# A minibinder for a mycobacterial SRPBCC family protein

A bulky tryptophan stands out on one helix of the target, an SRPBCC family protein from Mycobacterium. Around it lie greasy helical surfaces and an arginine-bearing loop. All structures and outcomes here come from computation, and none has been measured.

Target sequence: MPNGVRVEQSRTLPVTPEQAFRGIIEMDVPTMFRRRYGPIPPILNVSGRDSGDWRGTAGQTRVLELGPWGSIRETVVSVDEPHAWVYRITDFNGPLAVLLDKIEAEFLFRPAGTGTRITWRYNMFPRSRVAASALPAFGWFWRGYARQMLEELSSWLVG

Starting binder: SPDFDVDDPEDLRKIYEGEALFDTIAKEVKKVEDADDDEEERAAALASVQRALAKLRKIIASL

The binder has 63 residues, with an N-terminal loop and two helices. Each design makes one swap in the working design, the best so far, which is initially the starting binder. Swapped residues belong to the binder, and the partners they touch belong to the target.

## The two helices

Q: Leu53, in binder helix 2, rests on the target's Ser133 and Ala134. Can I order L53Y without worrying about losing binding?

A: No, predicted binding drops. Tyrosine keeps Ala134 but trades Ser133 for Ala137. Its ring may be too large for this patch of small residues.

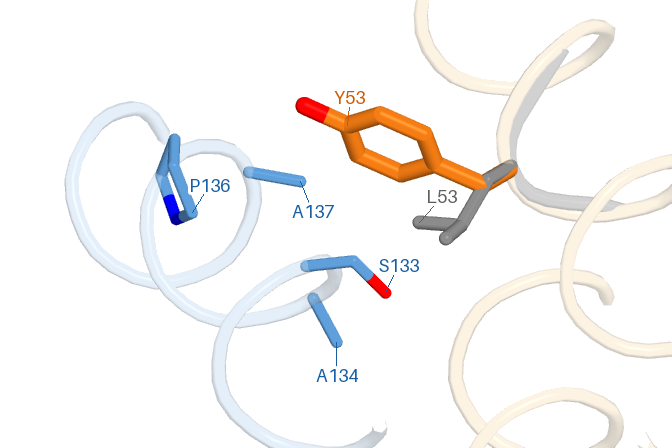
L53Y beside Ser133, Ala134 and Ala137, with the old side chain gray, the new one orange and target residues blue. These views use one predicted model apiece and draw its polar contacts as dashes; the description keeps to bonds found in a majority of the models.

Q: Lys30, in helix 1, lies against the target's Val98. If K30F were the only difference from the working design, would binding remain the same?

A: No, it is predicted to decrease. Phenylalanine still touches only Val98, so the ring probably adds bulk with little to bury it.

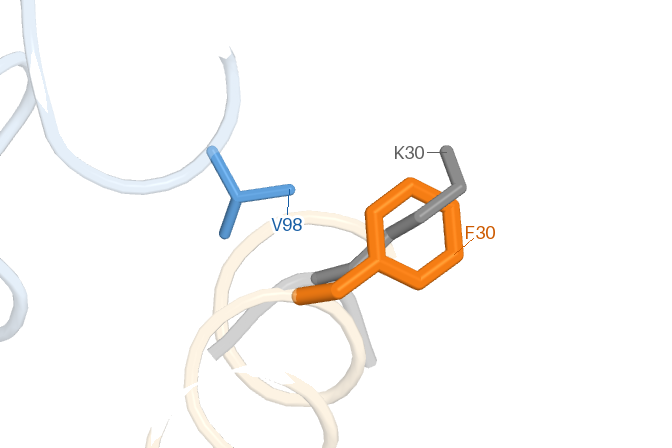
K30F beside the target's Val98.

Q: Glu19, in helix 1, forms a salt bridge with the target's Arg36 and touches Gly38 and Pro39. Is E19R better, worse or the same for binding?

A: Worse, by prediction. Arginine contacts Arg36 and Pro39, but puts like charges together where opposites paired, a likely cost.

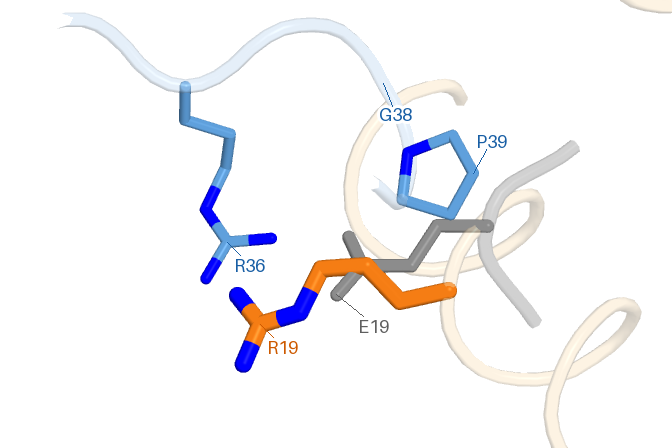
E19R with the target's Arg36, Gly38 and Pro39.

## The N-terminal loop and the Trp140 patch

Q: Asp3, in the binder's N-terminal loop, only grazes the target's Arg35 and Arg36. Can I order D3R without risking binding?

A: Yes, predicted binding improves greatly. Arg3 forms a salt bridge with Glu151 and lies along Arg147, despite the positive charges of Arg147 and nearby Arg35. The binder's Ser1 and Pro2 gain backbone hydrogen bonds to Arg147 and Tyr37 respectively, and Pro2 settles on Trp140. The new bridge probably helps anchor the whole loop. D3R joins the working design.

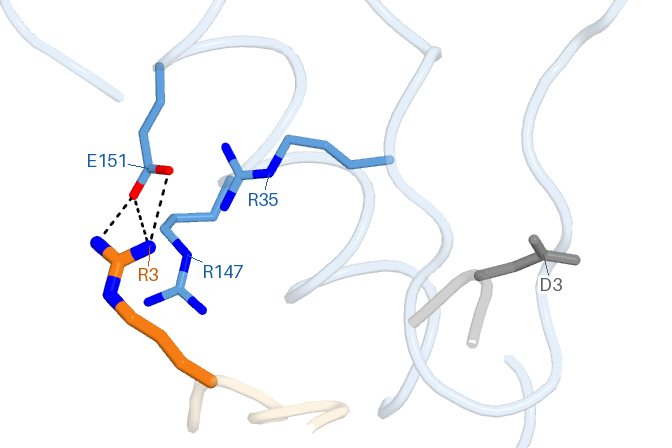
D3R with the target's Arg35, Arg147 and Glu151, the old binder overlaid on the new pose.

Q: Ile60, in helix 2, sits on the target's Ala137, Trp140 and Phe141. With I60R as the only change, would binding stay the same?

A: No, it is predicted to fall sharply. Arginine keeps the aromatic partners but loses Ala137. The binder's Arg57, Ile59 and Leu63 gain contacts, while Ser1 and Pro2 lose those just acquired. A long, charged side chain seems to fit this greasy patch poorly and unsettle the loop.

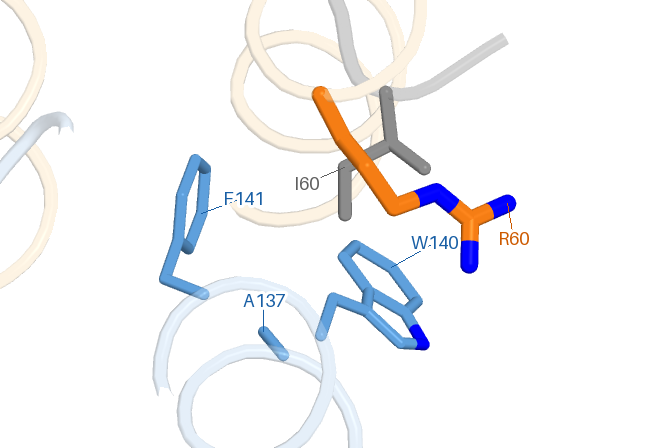
I60R with the target's Ala137, Trp140 and Phe141.

Q: Starting again from Ile60 on that patch, is I60L better, worse or the same?

A: Far worse in the prediction. Leucine touches the same residues, so the contacts do not explain it. Isoleucine's particular shape may matter as much as its greasiness.

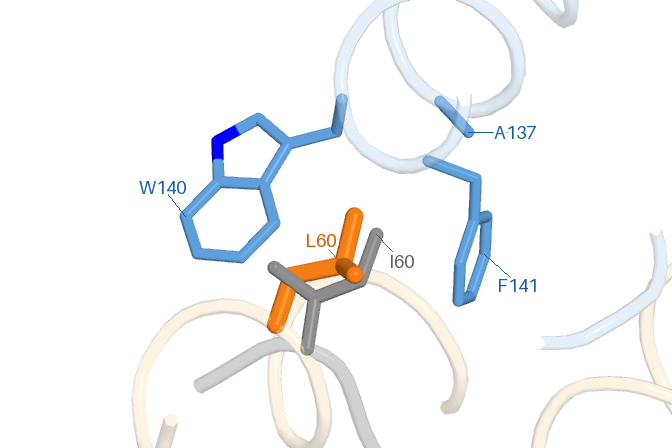
I60L with the target's Ala137, Trp140 and Phe141.

## The flanks of the helices

Q: Lys30 leans on the target's Val98. Can I order K30V without losing binding?

A: Yes, predicted binding holds about steady. Valine keeps the Val98 contact. The binder's Phe22 trades Trp69 for Ala137, and its Val29 loses Leu99 and Ala131. Lysine's charge appears dispensable, with a small side chain tolerated better than a ring. The working design keeps Lys30.

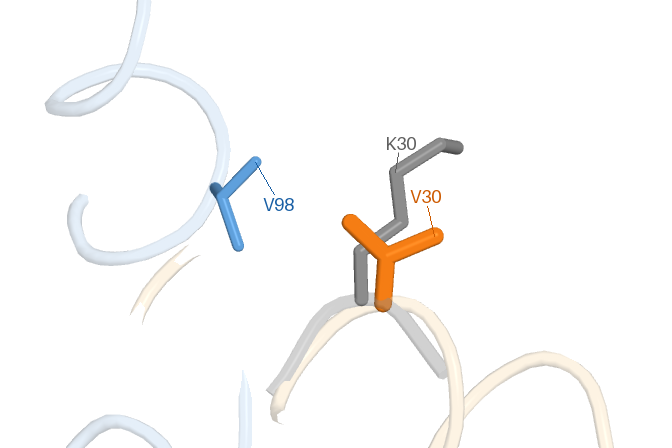
K30V beside the target's Val98.

Q: Gln50, in helix 2, just brushes the target's Ser133. Would Q50L alone leave binding unchanged?

A: No, predicted binding decreases. Leucine finds no lasting partner, so it probably leaves a greasy group exposed where a polar one suits.

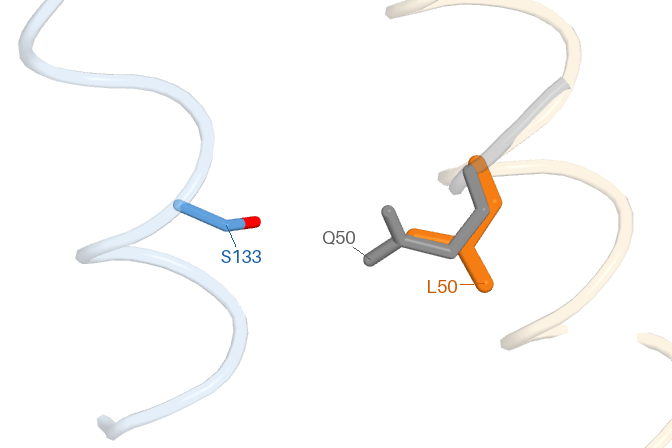
Q50L near the target's Ser133.

Q: Arg57, further along helix 2, also skims Ser133. Is R57M better, worse or the same as the working design?

A: It is predicted to be far worse. Methionine gains contact with Ala137, which does not account for the drop. Arginine's charge may matter to the binder's own surface.

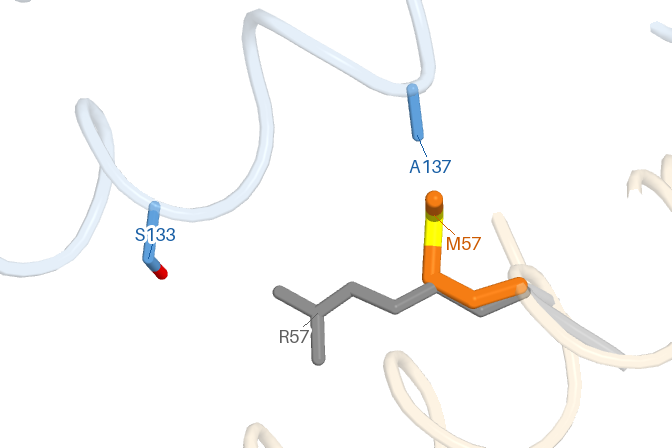
R57M with the target's Ser133 and Ala137.

## The N-terminal tip and the helical contact face

Q: Ser1 hydrogen-bonds to the backbone of the target's Gly144, and through its own backbone to Arg147. Can I order S1P without risking binding?

A: No, predicted binding drops steeply. Proline keeps the Arg147 bond and touches Tyr37, Arg143 and Gly144, but the hydrogen bond to Gly144 goes, and the binder's Arg3 stops lying against Arg147. The added packing apparently cannot replace what serine provides.

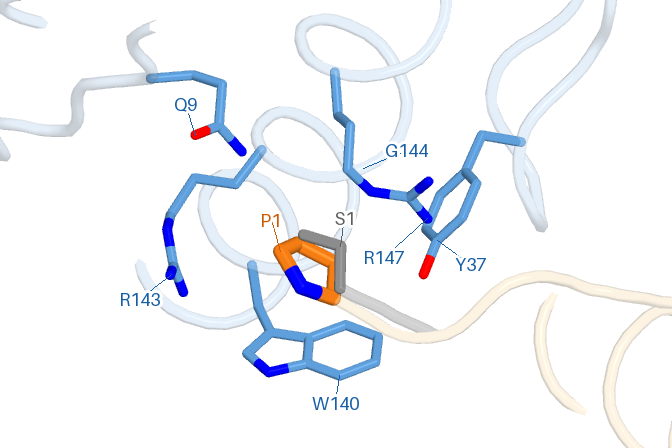
S1P with the target's Tyr37, Arg143, Gly144 and Arg147.

Q: Leu56, in helix 2, contacts the target's Ala137 and Phe141. If L56I were the only difference, would binding remain the same?

A: Yes, it is predicted to stay about level. Isoleucine keeps Phe141. Ala137 loses the binder's residues 56 and 60 but gains its Phe22, which leaves Trp69. The neighbours seem to absorb the change of shape. Leu56 stays.

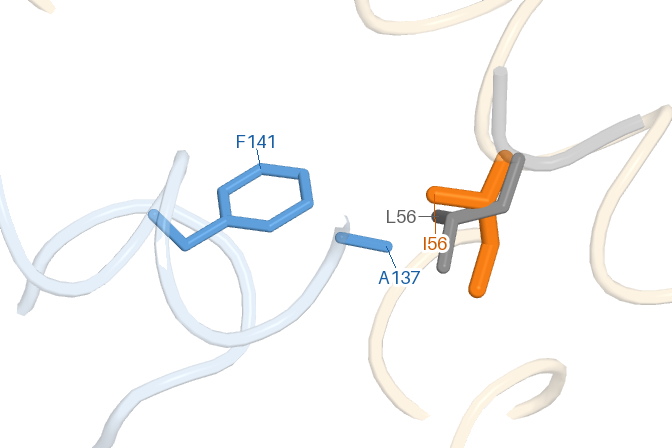
L56I with the target's Ala137 and Phe141.

Q: Glu33, in helix 1, touches and hydrogen-bonds to the target's Ser128. Is E33V better, worse or the same?

A: Worse, as modelled. Valine only grazes Ser128 and Val130. Being short and nonpolar, it cannot replace the hydrogen bond, which likely explains the loss.

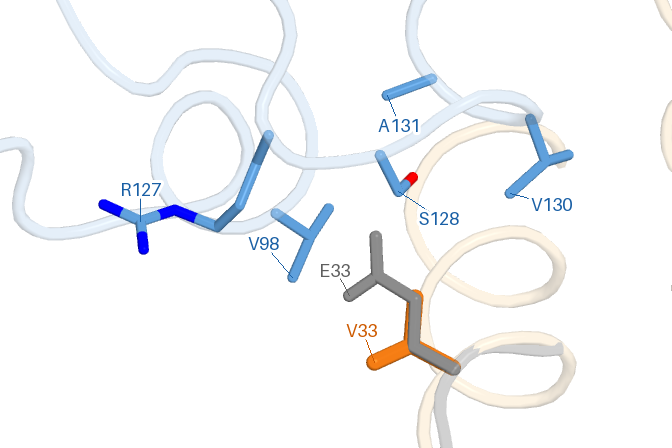
E33V with the target's Ser128 and Val130.

## Along the target's Arg36 loop

Q: Glu19 pairs with the target's Arg36 and rests on Pro39. Can I order E19D without worrying about binding?

A: No, predicted binding falls a long way. Aspartate keeps both the salt bridge and the Pro39 contact, so the cause is unclear. Its shorter reach might strain the pairing, and it generally suits helices less well.

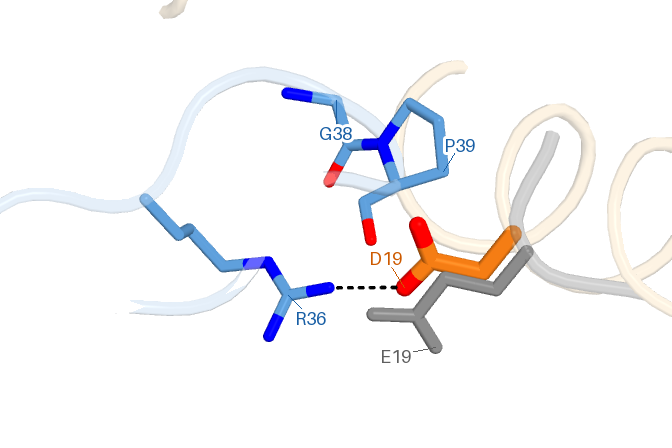
E19D with the target's Arg36, Gly38 and Pro39.

Q: Pro2 sits on the target's Trp140, with backbone hydrogen bonds to Tyr37 and Arg147. Would P2W alone leave binding unchanged?

A: No, a large decrease is predicted. Tryptophan holds no stable contact and the binder shifts. Its Ser1 loses the Arg147 bond, Arg3 leaves Arg35 and Ala26 leaves Pro95, while Glu19 gains Gly38. Compact, rigid proline probably holds the loop in shape.

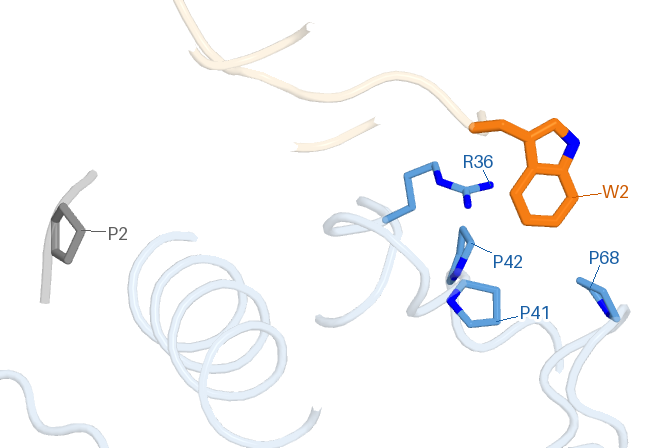
P2W with the target's Arg36, Pro41, Pro42 and Pro68, the old binder overlaid on the new pose.

Q: Ile15, in helix 1, lies on the target's Gly38. Is I15V better, worse or the same?

A: Much worse, by prediction. Valine touches Arg36 instead. Glycine has no side chain to offer, so isoleucine's extra carbon may be needed to reach it.

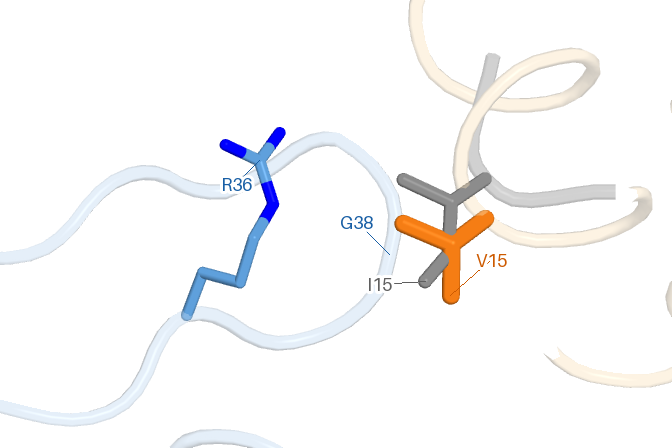
I15V with the target's Arg36 and Gly38.

Q: Returning to Glu19 and its partners Arg36 and Pro39, can I order E19L without losing binding?

A: No, predicted binding drops sharply. Leucine forms no salt bridge and only brushes Arg36, Pro39 and Trp69. Taken with the aspartate result, this suggests that both charge and reach matter.

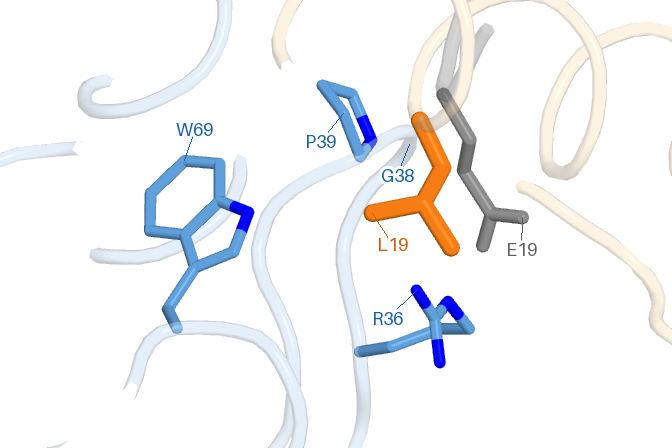
E19L with the target's Arg36, Pro39 and Trp69.

Q: Glu19 still bridges to Arg36 now that the working design carries D3R. Would E19R leave binding the same in this setting?

A: No, it is again predicted to decrease. Arginine touches Arg36 and Pro39, with like charges once more adjacent. It costs less than aspartate or leucine did, perhaps because its long side chain preserves some packing.

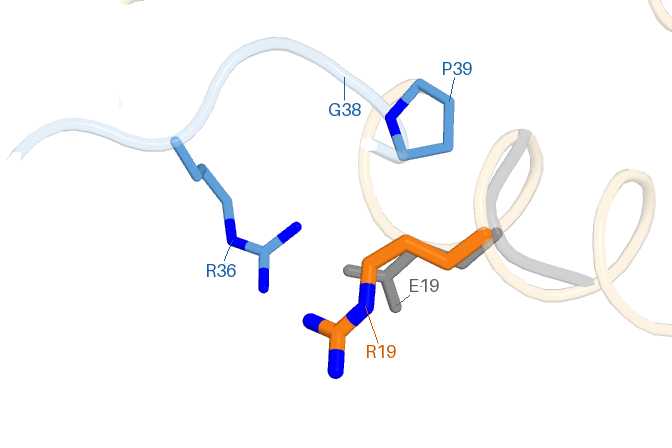
E19R with the target's Arg36, Gly38 and Pro39.

Q: Gly18, in helix 1, scarcely reaches the target's Pro39. Is G18L better, worse or the same?

A: Better, as predicted. Leucine nestles against Pro39 and Phe141. It likely fills a hydrophobic gap, and may also steady the helix. G18L joins the working design.

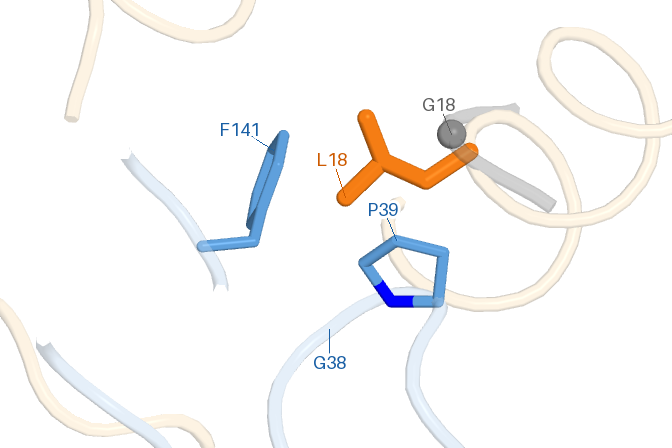
G18L with the target's Gly38, Pro39 and Phe141.

## The whole interface

The best design carries D3R and G18L. It is predicted to bind far better than the starting binder, and its modelled interface is confident.

Final binder: SPRFDVDDPEDLRKIYELEALFDTIAKEVKKVEDADDDEEERAAALASVQRALAKLRKIIASL

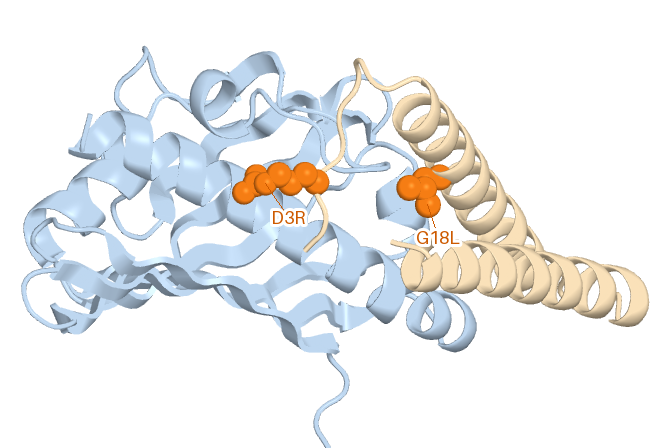
The final complex, with the target pale blue, the binder pale orange and the changed side chains as orange spheres.

The predictions favor a close-fitting hydrophobic face with polar anchors at its edges. The binder's Leu18, Leu56 and Ile60 cover the target's Phe141, with Ile60 also on Trp140. Its Ile15 meets Gly38, and Leu53 meets Ser133 and Ala134. Position 56 accepts isoleucine, whereas 15 and 60 seem to need it. The binder's Phe22 and Val29 also pack extensively, though neither was swapped.

At the edges, the predictions favor the binder's Ser1 and Pro2 holding the loop in place, Arg3 pairing with the target's Glu151, Glu19 reaching Arg36, and Glu33 hydrogen-bonding to Ser128. They argue against aromatic rings at binder positions 2, 30 and 53, greasy replacements at 33, 50 and 57, and arginine at 19 or 60. Near the target's Trp140 and Arg36 loop, even conservative swaps can carry a large predicted cost.